# Editing a minibinder against Spy1535

The starting design is a 92-residue minibinder that lays a strand and two helices against Spy1535, an uncharacterized protein from Streptococcus pyogenes serotype M6.

Starting design: SNLIYEFLLENLFVYVKPNKGSKKDNEKALKQSIESFEKLLEKVKKIKSKEPKRIFKYLAKLQVEDAIEDYKKYGVNVKELEKVLKKILKVN

Target: MTTEYIGEIVISPRVLEVITGIATTQVEGVHSLHNKKMADSFNKASLGKGVYLQTEEDGSVTADIYVYLQYGVKVPTVSMNIQKTVKSAVYDMAEVPISAVNIHVEGIVAEKTPKPDLKSLFDEDFLDD

Modelled complex:
């Protein structure tokens, strides 16, 4: 937009994680995110919900996304579609280029496994209120 | 269905990061950030569907919380940001 800001414009890293997660789950063939907190190496800046963002020194972002895919999908095709969708969503949102989107397929779910709702992407205490 | 794009076109998910510059520059950055958060709050209030409204309320909360931590690191008074956070938490 035409608003002139005095300095660097940023988006909250945790907001970016949620939006990235939503964009990932909307890709055809994705069942869910790996909804288990990772080791402490991701620190307190992460929600631990299967999307892990790292900001590089040049301001670009690297994303590691852990997913379960639906039965019968073409893994390389779905993975490529996730990469494209995430890069587009983040760039449109924050004008920050994602230099790499690494897709980690944790498993394939059985046929007819229901998709979880969006609650799995958020802090349970907040959403239960 | 493209609520995210609507918010992006209005720059609702951005704020100005403080830096090692002057106190006056960081106070202006804070003012600009608060203006962005107030616009974000007003947009969230207008969301009609219950579940999208809760999602974007949560995003607004995260945004302001992270800004509070950034400004605290540079010794900026964050009471105005805390007031905005309280407003966000009261959205139904």
């Amino acid at each position: 937009m035409t608003t002139e800001y005095i300095g660097e414009i940023v988006i909250s890293p945790r907001v970016l994680e949620v939006i990235t997660g939503i964009a990932t789950t909307q890709v055809e063939g994705v069942h869910s995110l790996h909804n288990k907190k990772m080791a402490d190496s991701f620190n307190k800046a992460s929600l631990g919900k299967g999307v892990y963002l790292q900001t590089e020194e040049d301001g670009s972002v690297t994303a590691d996304i852990y997913v379960y895919l639906q039965y019968g999908v073409k893994v390389p095709t779905v993975s490529m579609n996730i990469q494209k969708t995430v890069k587009s969503a983040v760039y449109d949102m924050a004008e920050v280029p994602i230099s790499a989107v690494n897709i980690h397929v944790e498993g394939i779910v059985a046929e007819k496994t229901p998709k979880p709702d969006l609650k799995s992407l958020f802090d349970e205490d907040f959403l239960d209120d | 269905s493209n609520l995210i794009y609507e918010f992006l076109l209005e720059n609702l998910f951005v704020y100005v990061k403080p830096n090692k510059g002057s106190k006056k520059d960081n106070e202006k950055a804070l003012k600009q950030s608060i203006e962005s958060f107030e616009k974000l709050l007003e947009k969230v209030k207008k969301i009609k569907s219950k579940e999208p409204k809760r999602i974007f309320k949560y995003l607004a909360k995260l945004q302001v919380e992270d800004a509070i931590e950034d400004y605290k690191k540079y010794g900026v008074n964050v009471k105005e940001l805390e007031k905005v956070l309280k407003k966000i938490l009261k959205v139904n």

The binder's strand pairs with target E8 and V10, and its first helix rests on target Y5 and I6. Its second helix runs past target S12, R14, V15 and V18 and meets the target's tail around F122 and F126. All structures and outcomes here are computed, with no experiment behind them.

Each step edits the working design, the best variant so far.

## Step 1: N11→M + Q63→F

Binder loop residue N11 grazes target M1 and Y5, while Q63, in helix 2, hydrogen-bonds to the target's S12 backbone. Does this pair raise predicted binding?

Result: It doesn't; it lowers it. No reliable pose emerges. The phenylalanine may be too bulky here, but neither edit is tested alone.

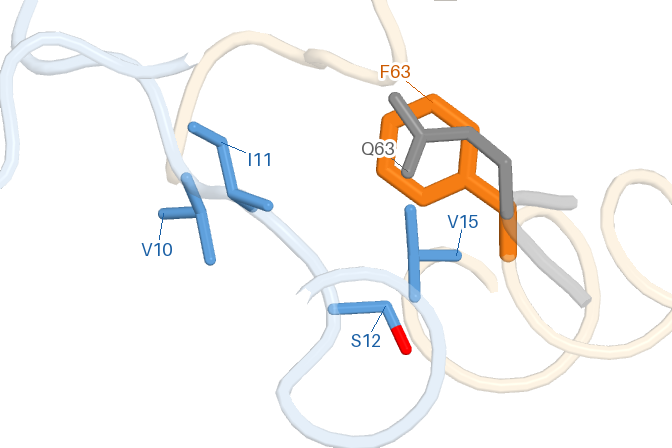
Q63→F near target V10, I11, S12 and V15, with the old side chain gray, the new one orange and target residues blue. In every panel, a dashed line is a polar contact in that particular model; the description keeps to bonds found in a majority of the models.

## Step 2: Y58→R

In helix 2, binder Y58 lies against target F122, D123 and F126 and hydrogen-bonds to the D123 backbone. Claim: arginine improves modelled binding. Agree or disagree?

Result: Disagree; it is predicted to bind worse. Arginine contacts target F126 and forms a salt bridge with D129, but approaches target R14. Repulsion between these positive charges may contribute.

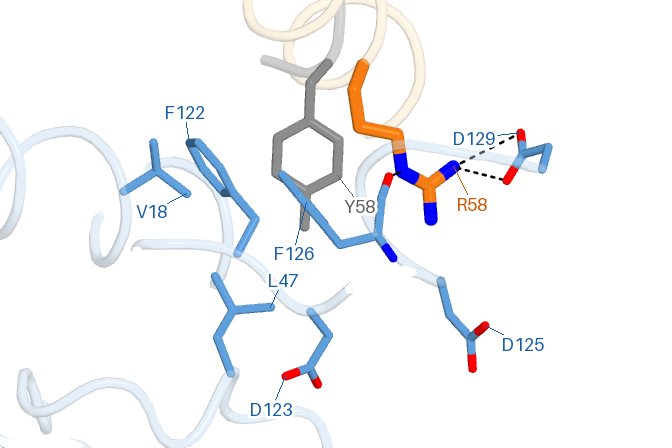
Y58→R among target F122, D123, F126 and D129.

## Step 3: E65→W

Binder E65, in helix 2, forms a salt bridge with target R14. What happens with tryptophan there?

Result: Predicted binding weakens. The ring reaches target F126, which apparently does not repay the lost charge pair.

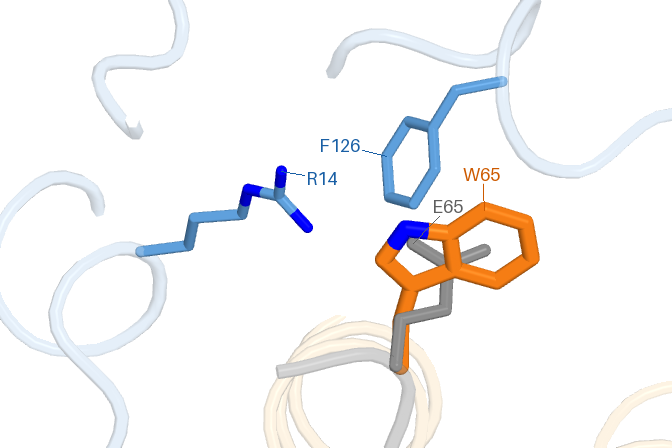
E65→W with target R14 and F126.

## Step 4: L62→I

Binder L62, also in helix 2, touches target R14 and L47. Does isoleucine reduce predicted binding?

Result: No, it holds. Isoleucine keeps target R14 and exchanges L47 for V15, plausibly an even hydrophobic trade. As with every tie, the working design stays unchanged.

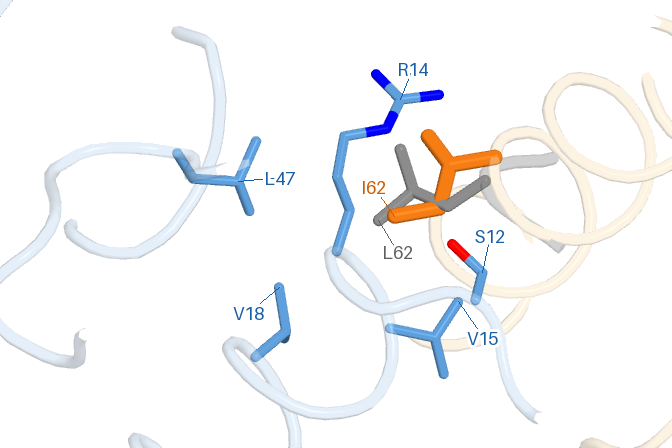
L62→I beside target R14, V15 and L47.

## Step 5: D25→I + I55→L + D66→L

Binder D25, in helix 1, rests on target I6. In helix 2, I55 touches target F122, while D66 hydrogen-bonds to target S12 and pairs with target R14. Do these edits raise predicted binding?

Result: They don't; it is flat. Binder I25 only brushes target I6, and L66 loses both polar links, but L55 spreads across target L118, F122 and L127. Gains and losses may cancel.

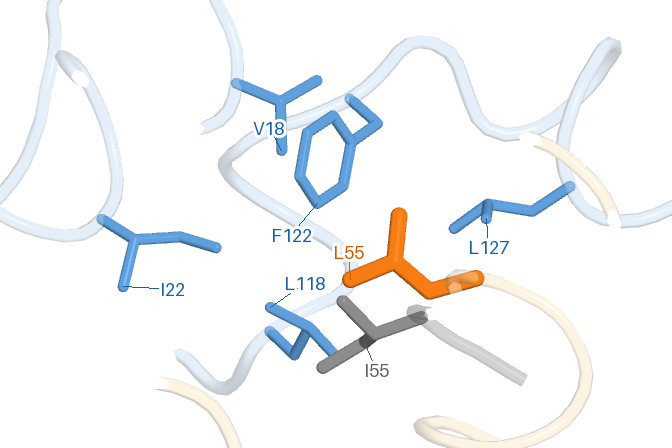
I55→L near target L118, F122 and L127.

## Step 6: Y15→L

On the binder's strand, Y15 meets target V10 through both packing and a backbone hydrogen bond. Claim: leucine makes a better predicted binder. Agree or disagree?

Result: Disagree; modelled binding is worse. Both interactions survive, so the local contacts do not explain the drop. Tyrosine's greater preference for strands is one possibility.

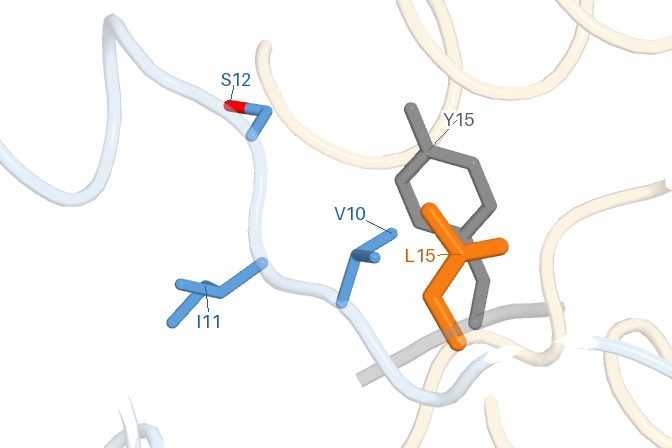
Y15→L alongside target V10, I11 and S12.

## Step 7: K17→I + I55→N

Just past the strand, binder K17 bonds to the backbone of target E8 and touches V10. Binder I55 leans on target F122. What happens when both change?

Result: Very little, by prediction. Binder I17 keeps its contacts and adds packing against target E8, while N55 still meets target F122. Backbone bonding needs no particular side chain, which may explain the tolerance at 17.

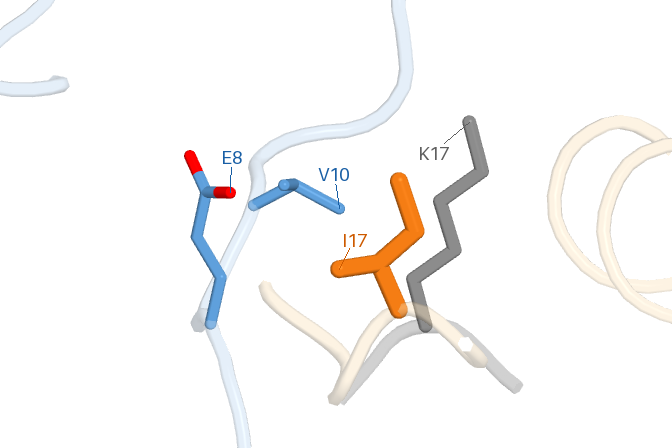
K17→I with target E8 and V10.

## Step 8: L8→N + V14→R + Y58→K

Binder loop residue L8 touches target M93, strand residue V14 touches target I9, and Y58 holds the target's tail. Do these edits reduce predicted binding?

Result: No, it holds, though the pose shifts. Binder N8 has no stable contact, but the new arginine forms a salt bridge with target E95 and the lysine another with target D128. These may offset lost hydrophobic packing.

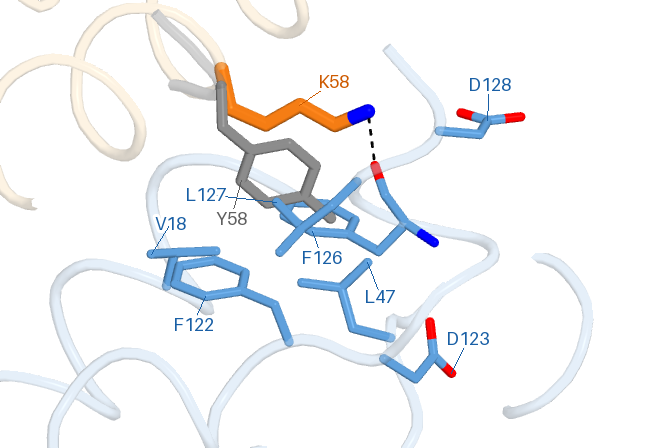
Y58→K near target F122, F126, L127 and D128.

## Step 9: F13→W + K57→I

Binder F13, just before the strand, sits on target V15, and K57, in helix 2, touches target F126. Does the pair raise predicted binding?

Result: It doesn't; binding stays level. Tryptophan adds target I19 and a backbone bond to target M93, while isoleucine scarcely reaches target F126. Binder D66 loses its salt bridge, perhaps cancelling the gains.

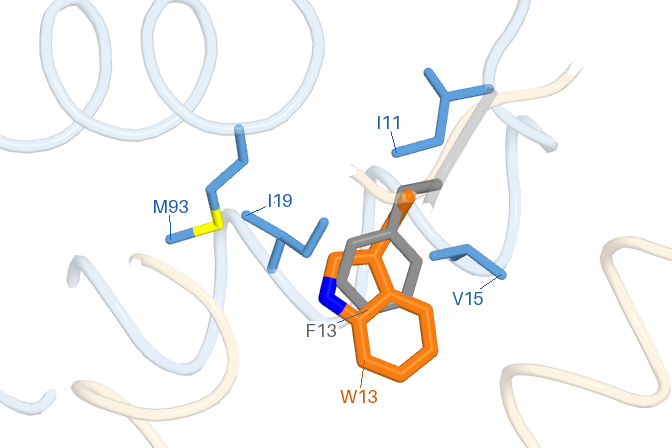
F13→W among target I11, V15, I19 and M93.

## Step 10: Y58→F

This edit removes the hydroxyl from binder Y58, which hydrogen-bonds to the target's D123 backbone. Claim: predicted binding improves. Agree or disagree?

Result: Disagree; it is about equal. The bond disappears, but the ring still lies against target F122, D123 and F126, suggesting that the hydroxyl is dispensable here.

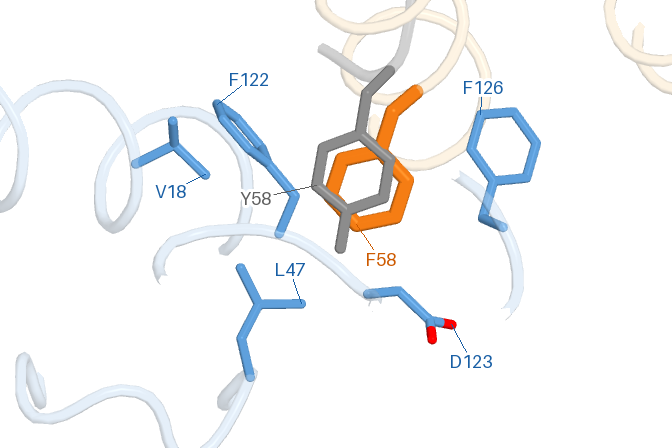
Y58→F beside target F122, D123 and F126.

## Step 11: D66→L

Binder D66, with its polar links to target S12 and R14, now changes alone. What happens to binding?

Result: It is predicted to weaken, and the pose becomes uncertain. Losing those links is the likely cause. The same edit is tolerated in step 5, so its companions there may compensate.

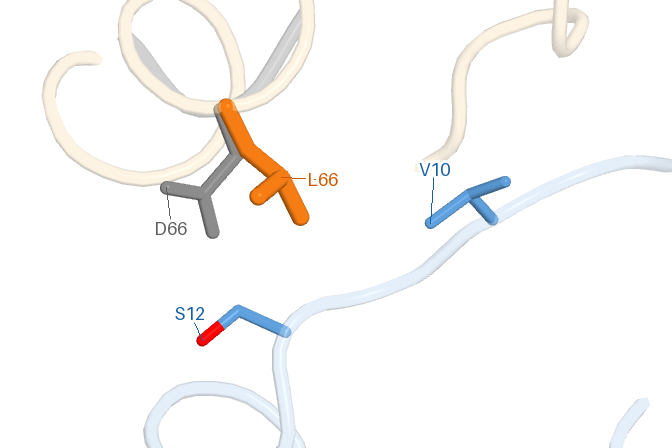
D66→L near target V10 and S12, with the old binder overlaid on the new pose.

## Step 12: I4→F + S36→I

Neither binder I4, in the opening loop, nor S36, in helix 1, touches the target consistently. Do these edits reduce predicted binding?

Result: No, they increase it, and this becomes the working design. Binder F4 reaches target I22, and I36 meets target Y5. Added hydrophobic contact probably helps, though each edit's share is unknown.

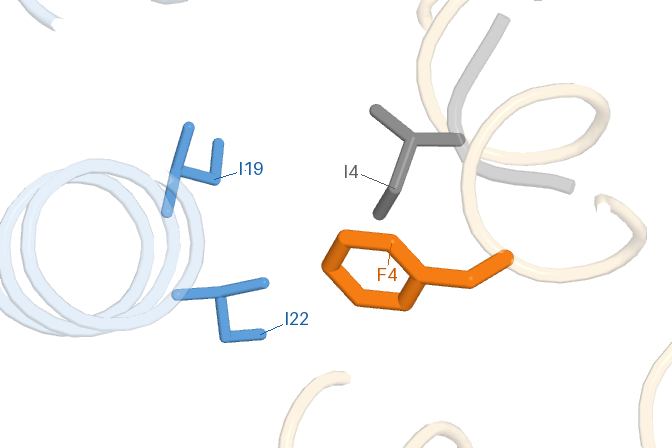
I4→F with target I19 and I22.

## Step 13: L8→K + L9→S + Q63→A

In the binder's opening loop, L8 touches target M93 and L9 has no lasting partner. Binder Q63 now only skims target S12 and V15. Do these edits raise predicted binding?

Result: They do, and all are carried forward. Binder K8 lies against target D92, S9 makes a backbone-to-backbone bond with that aspartate, and A63 remains in faint contact. Binder F4 and F7 gain target A89 and M93, respectively. The loop may settle more snugly, but no single edit can be credited.

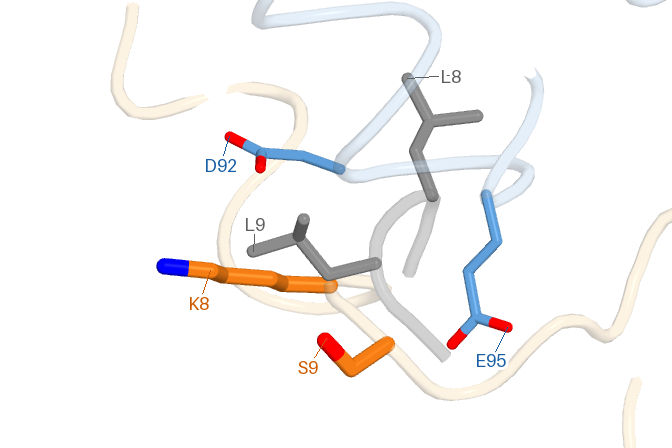
L8→K + L9→S near target D92 and E95, with the old binder overlaid on the new pose.

## Step 14: E51→M

Binder E51, in helix 2, makes no regular target contact. Claim: methionine gives a better predicted binder. Agree or disagree?

Result: Agree, slightly, and the edit is kept. Methionine lies against target K119, plausibly along its hydrocarbon stem. Nearby, binder R54 and Y58 now bond to the backbones of target F122 and K44, respectively.

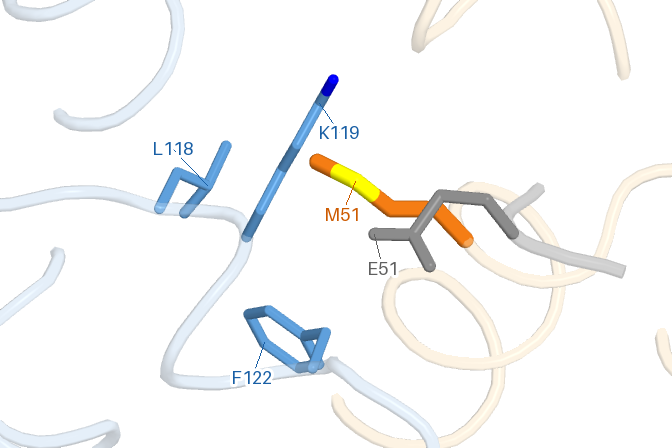
E51→M beside target L118, K119 and F122.

## Step 15: Y58→W

Binder Y58 now touches target K44 and F122 and bonds to the K44 backbone. What happens with a larger ring?

Result: Predicted binding gets slightly weaker. Tryptophan adds target F126 and D129 but lacks the hydrogen bond. Since phenylalanine manages without one in step 10, awkward bulk may matter, although the surroundings have changed.

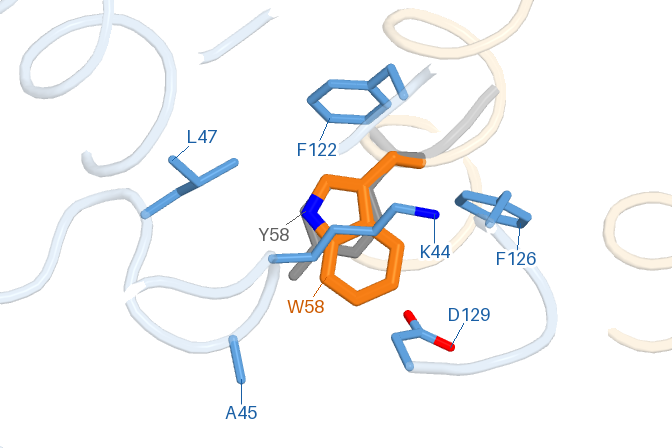
Y58→W among target K44, F122, F126 and D129.

## Step 16: A29→V + L59→H

Binder A29, in helix 1, hardly reaches target I6, while L59, in helix 2, rests on target V15 and V18. Does this pair reduce predicted binding?

Result: No, it holds. Valine makes fuller contact with target I6, while histidine keeps target V15 but loses V18. The effects may balance.

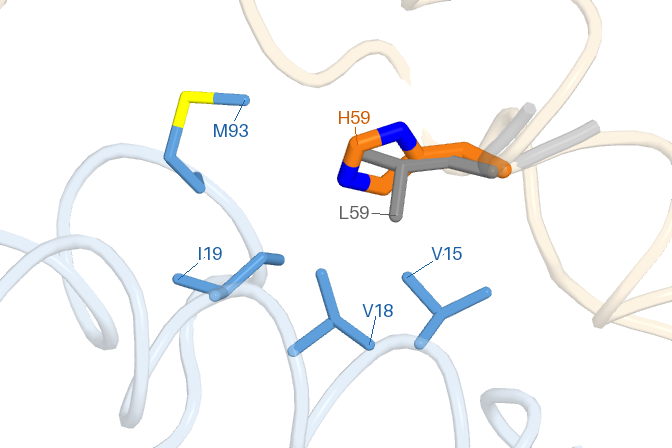
L59→H near target V15, V18, I19 and M93.

## Step 17: L59→E + K90→Y

Binder L59 again starts on target V15 and V18, and K90, in helix 3, has no stable target partner. Do these edits raise predicted binding?

Result: They don't; they lower it sharply, leaving no dependable pose. A charge against hydrophobic valines is the likely problem, since histidine can at least stay neutral. An effect of K90→Y cannot be excluded.

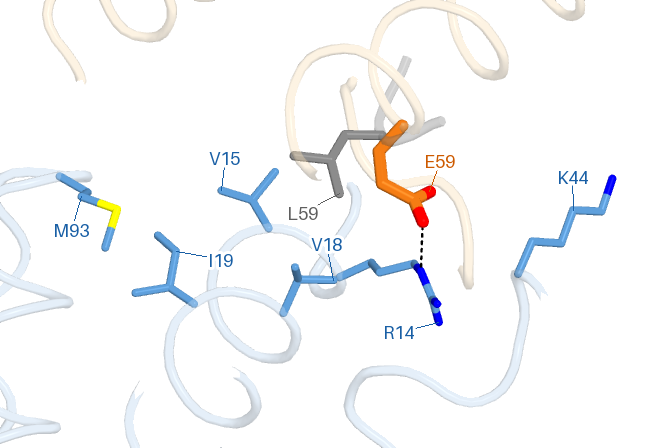
L59→E near target R14, V15, V18 and I19.

## The final design and what the target wants

The best design comes from step 14 and carries I4→F + L8→K + L9→S + S36→I + E51→M + Q63→A. It is predicted to bind far better than the start, with a confidently modelled interface.

Final design: SNLFYEFKSENLFVYVKPNKGSKKDNEKALKQSIEIFEKLLEKVKKIKSKMPKRIFKYLAKLAVEDAIEDYKKYGVNVKELEKVLKKILKVN

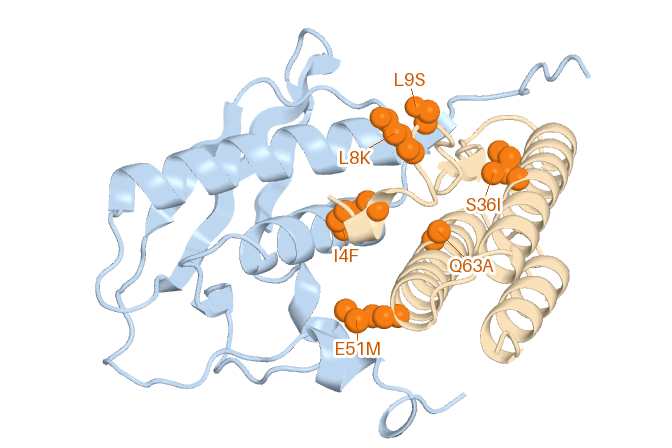
The final complex, with the target pale blue, the binder pale orange and side chains that differ from the start as orange spheres.

The predictions favor backbone pairing from binder Y15 and K17 to target V10 and E8, with tyrosine preferred over leucine at 15. Along helix 2, they favor acidic E65 and D66 facing target R14, an uncharged residue such as leucine at 59 against target V15 and V18, and tyrosine or phenylalanine at 58 beside the target's tail.

Around this core, the favored design places hydrophobic side chains at binder positions 4, 36 and 51, meeting target I22, Y5 and K119, respectively. It also sets binder K8 and S9 against target D92 and keeps position 63 small. Of these additions, only M51 is tested alone.

The predictions argue against replacing either acid alone with a hydrophobic residue, against arginine at binder position 58, and mildly against tryptophan there. With less certainty, because they come in paired edits, glutamate at 59 and phenylalanine at 63 are also best avoided.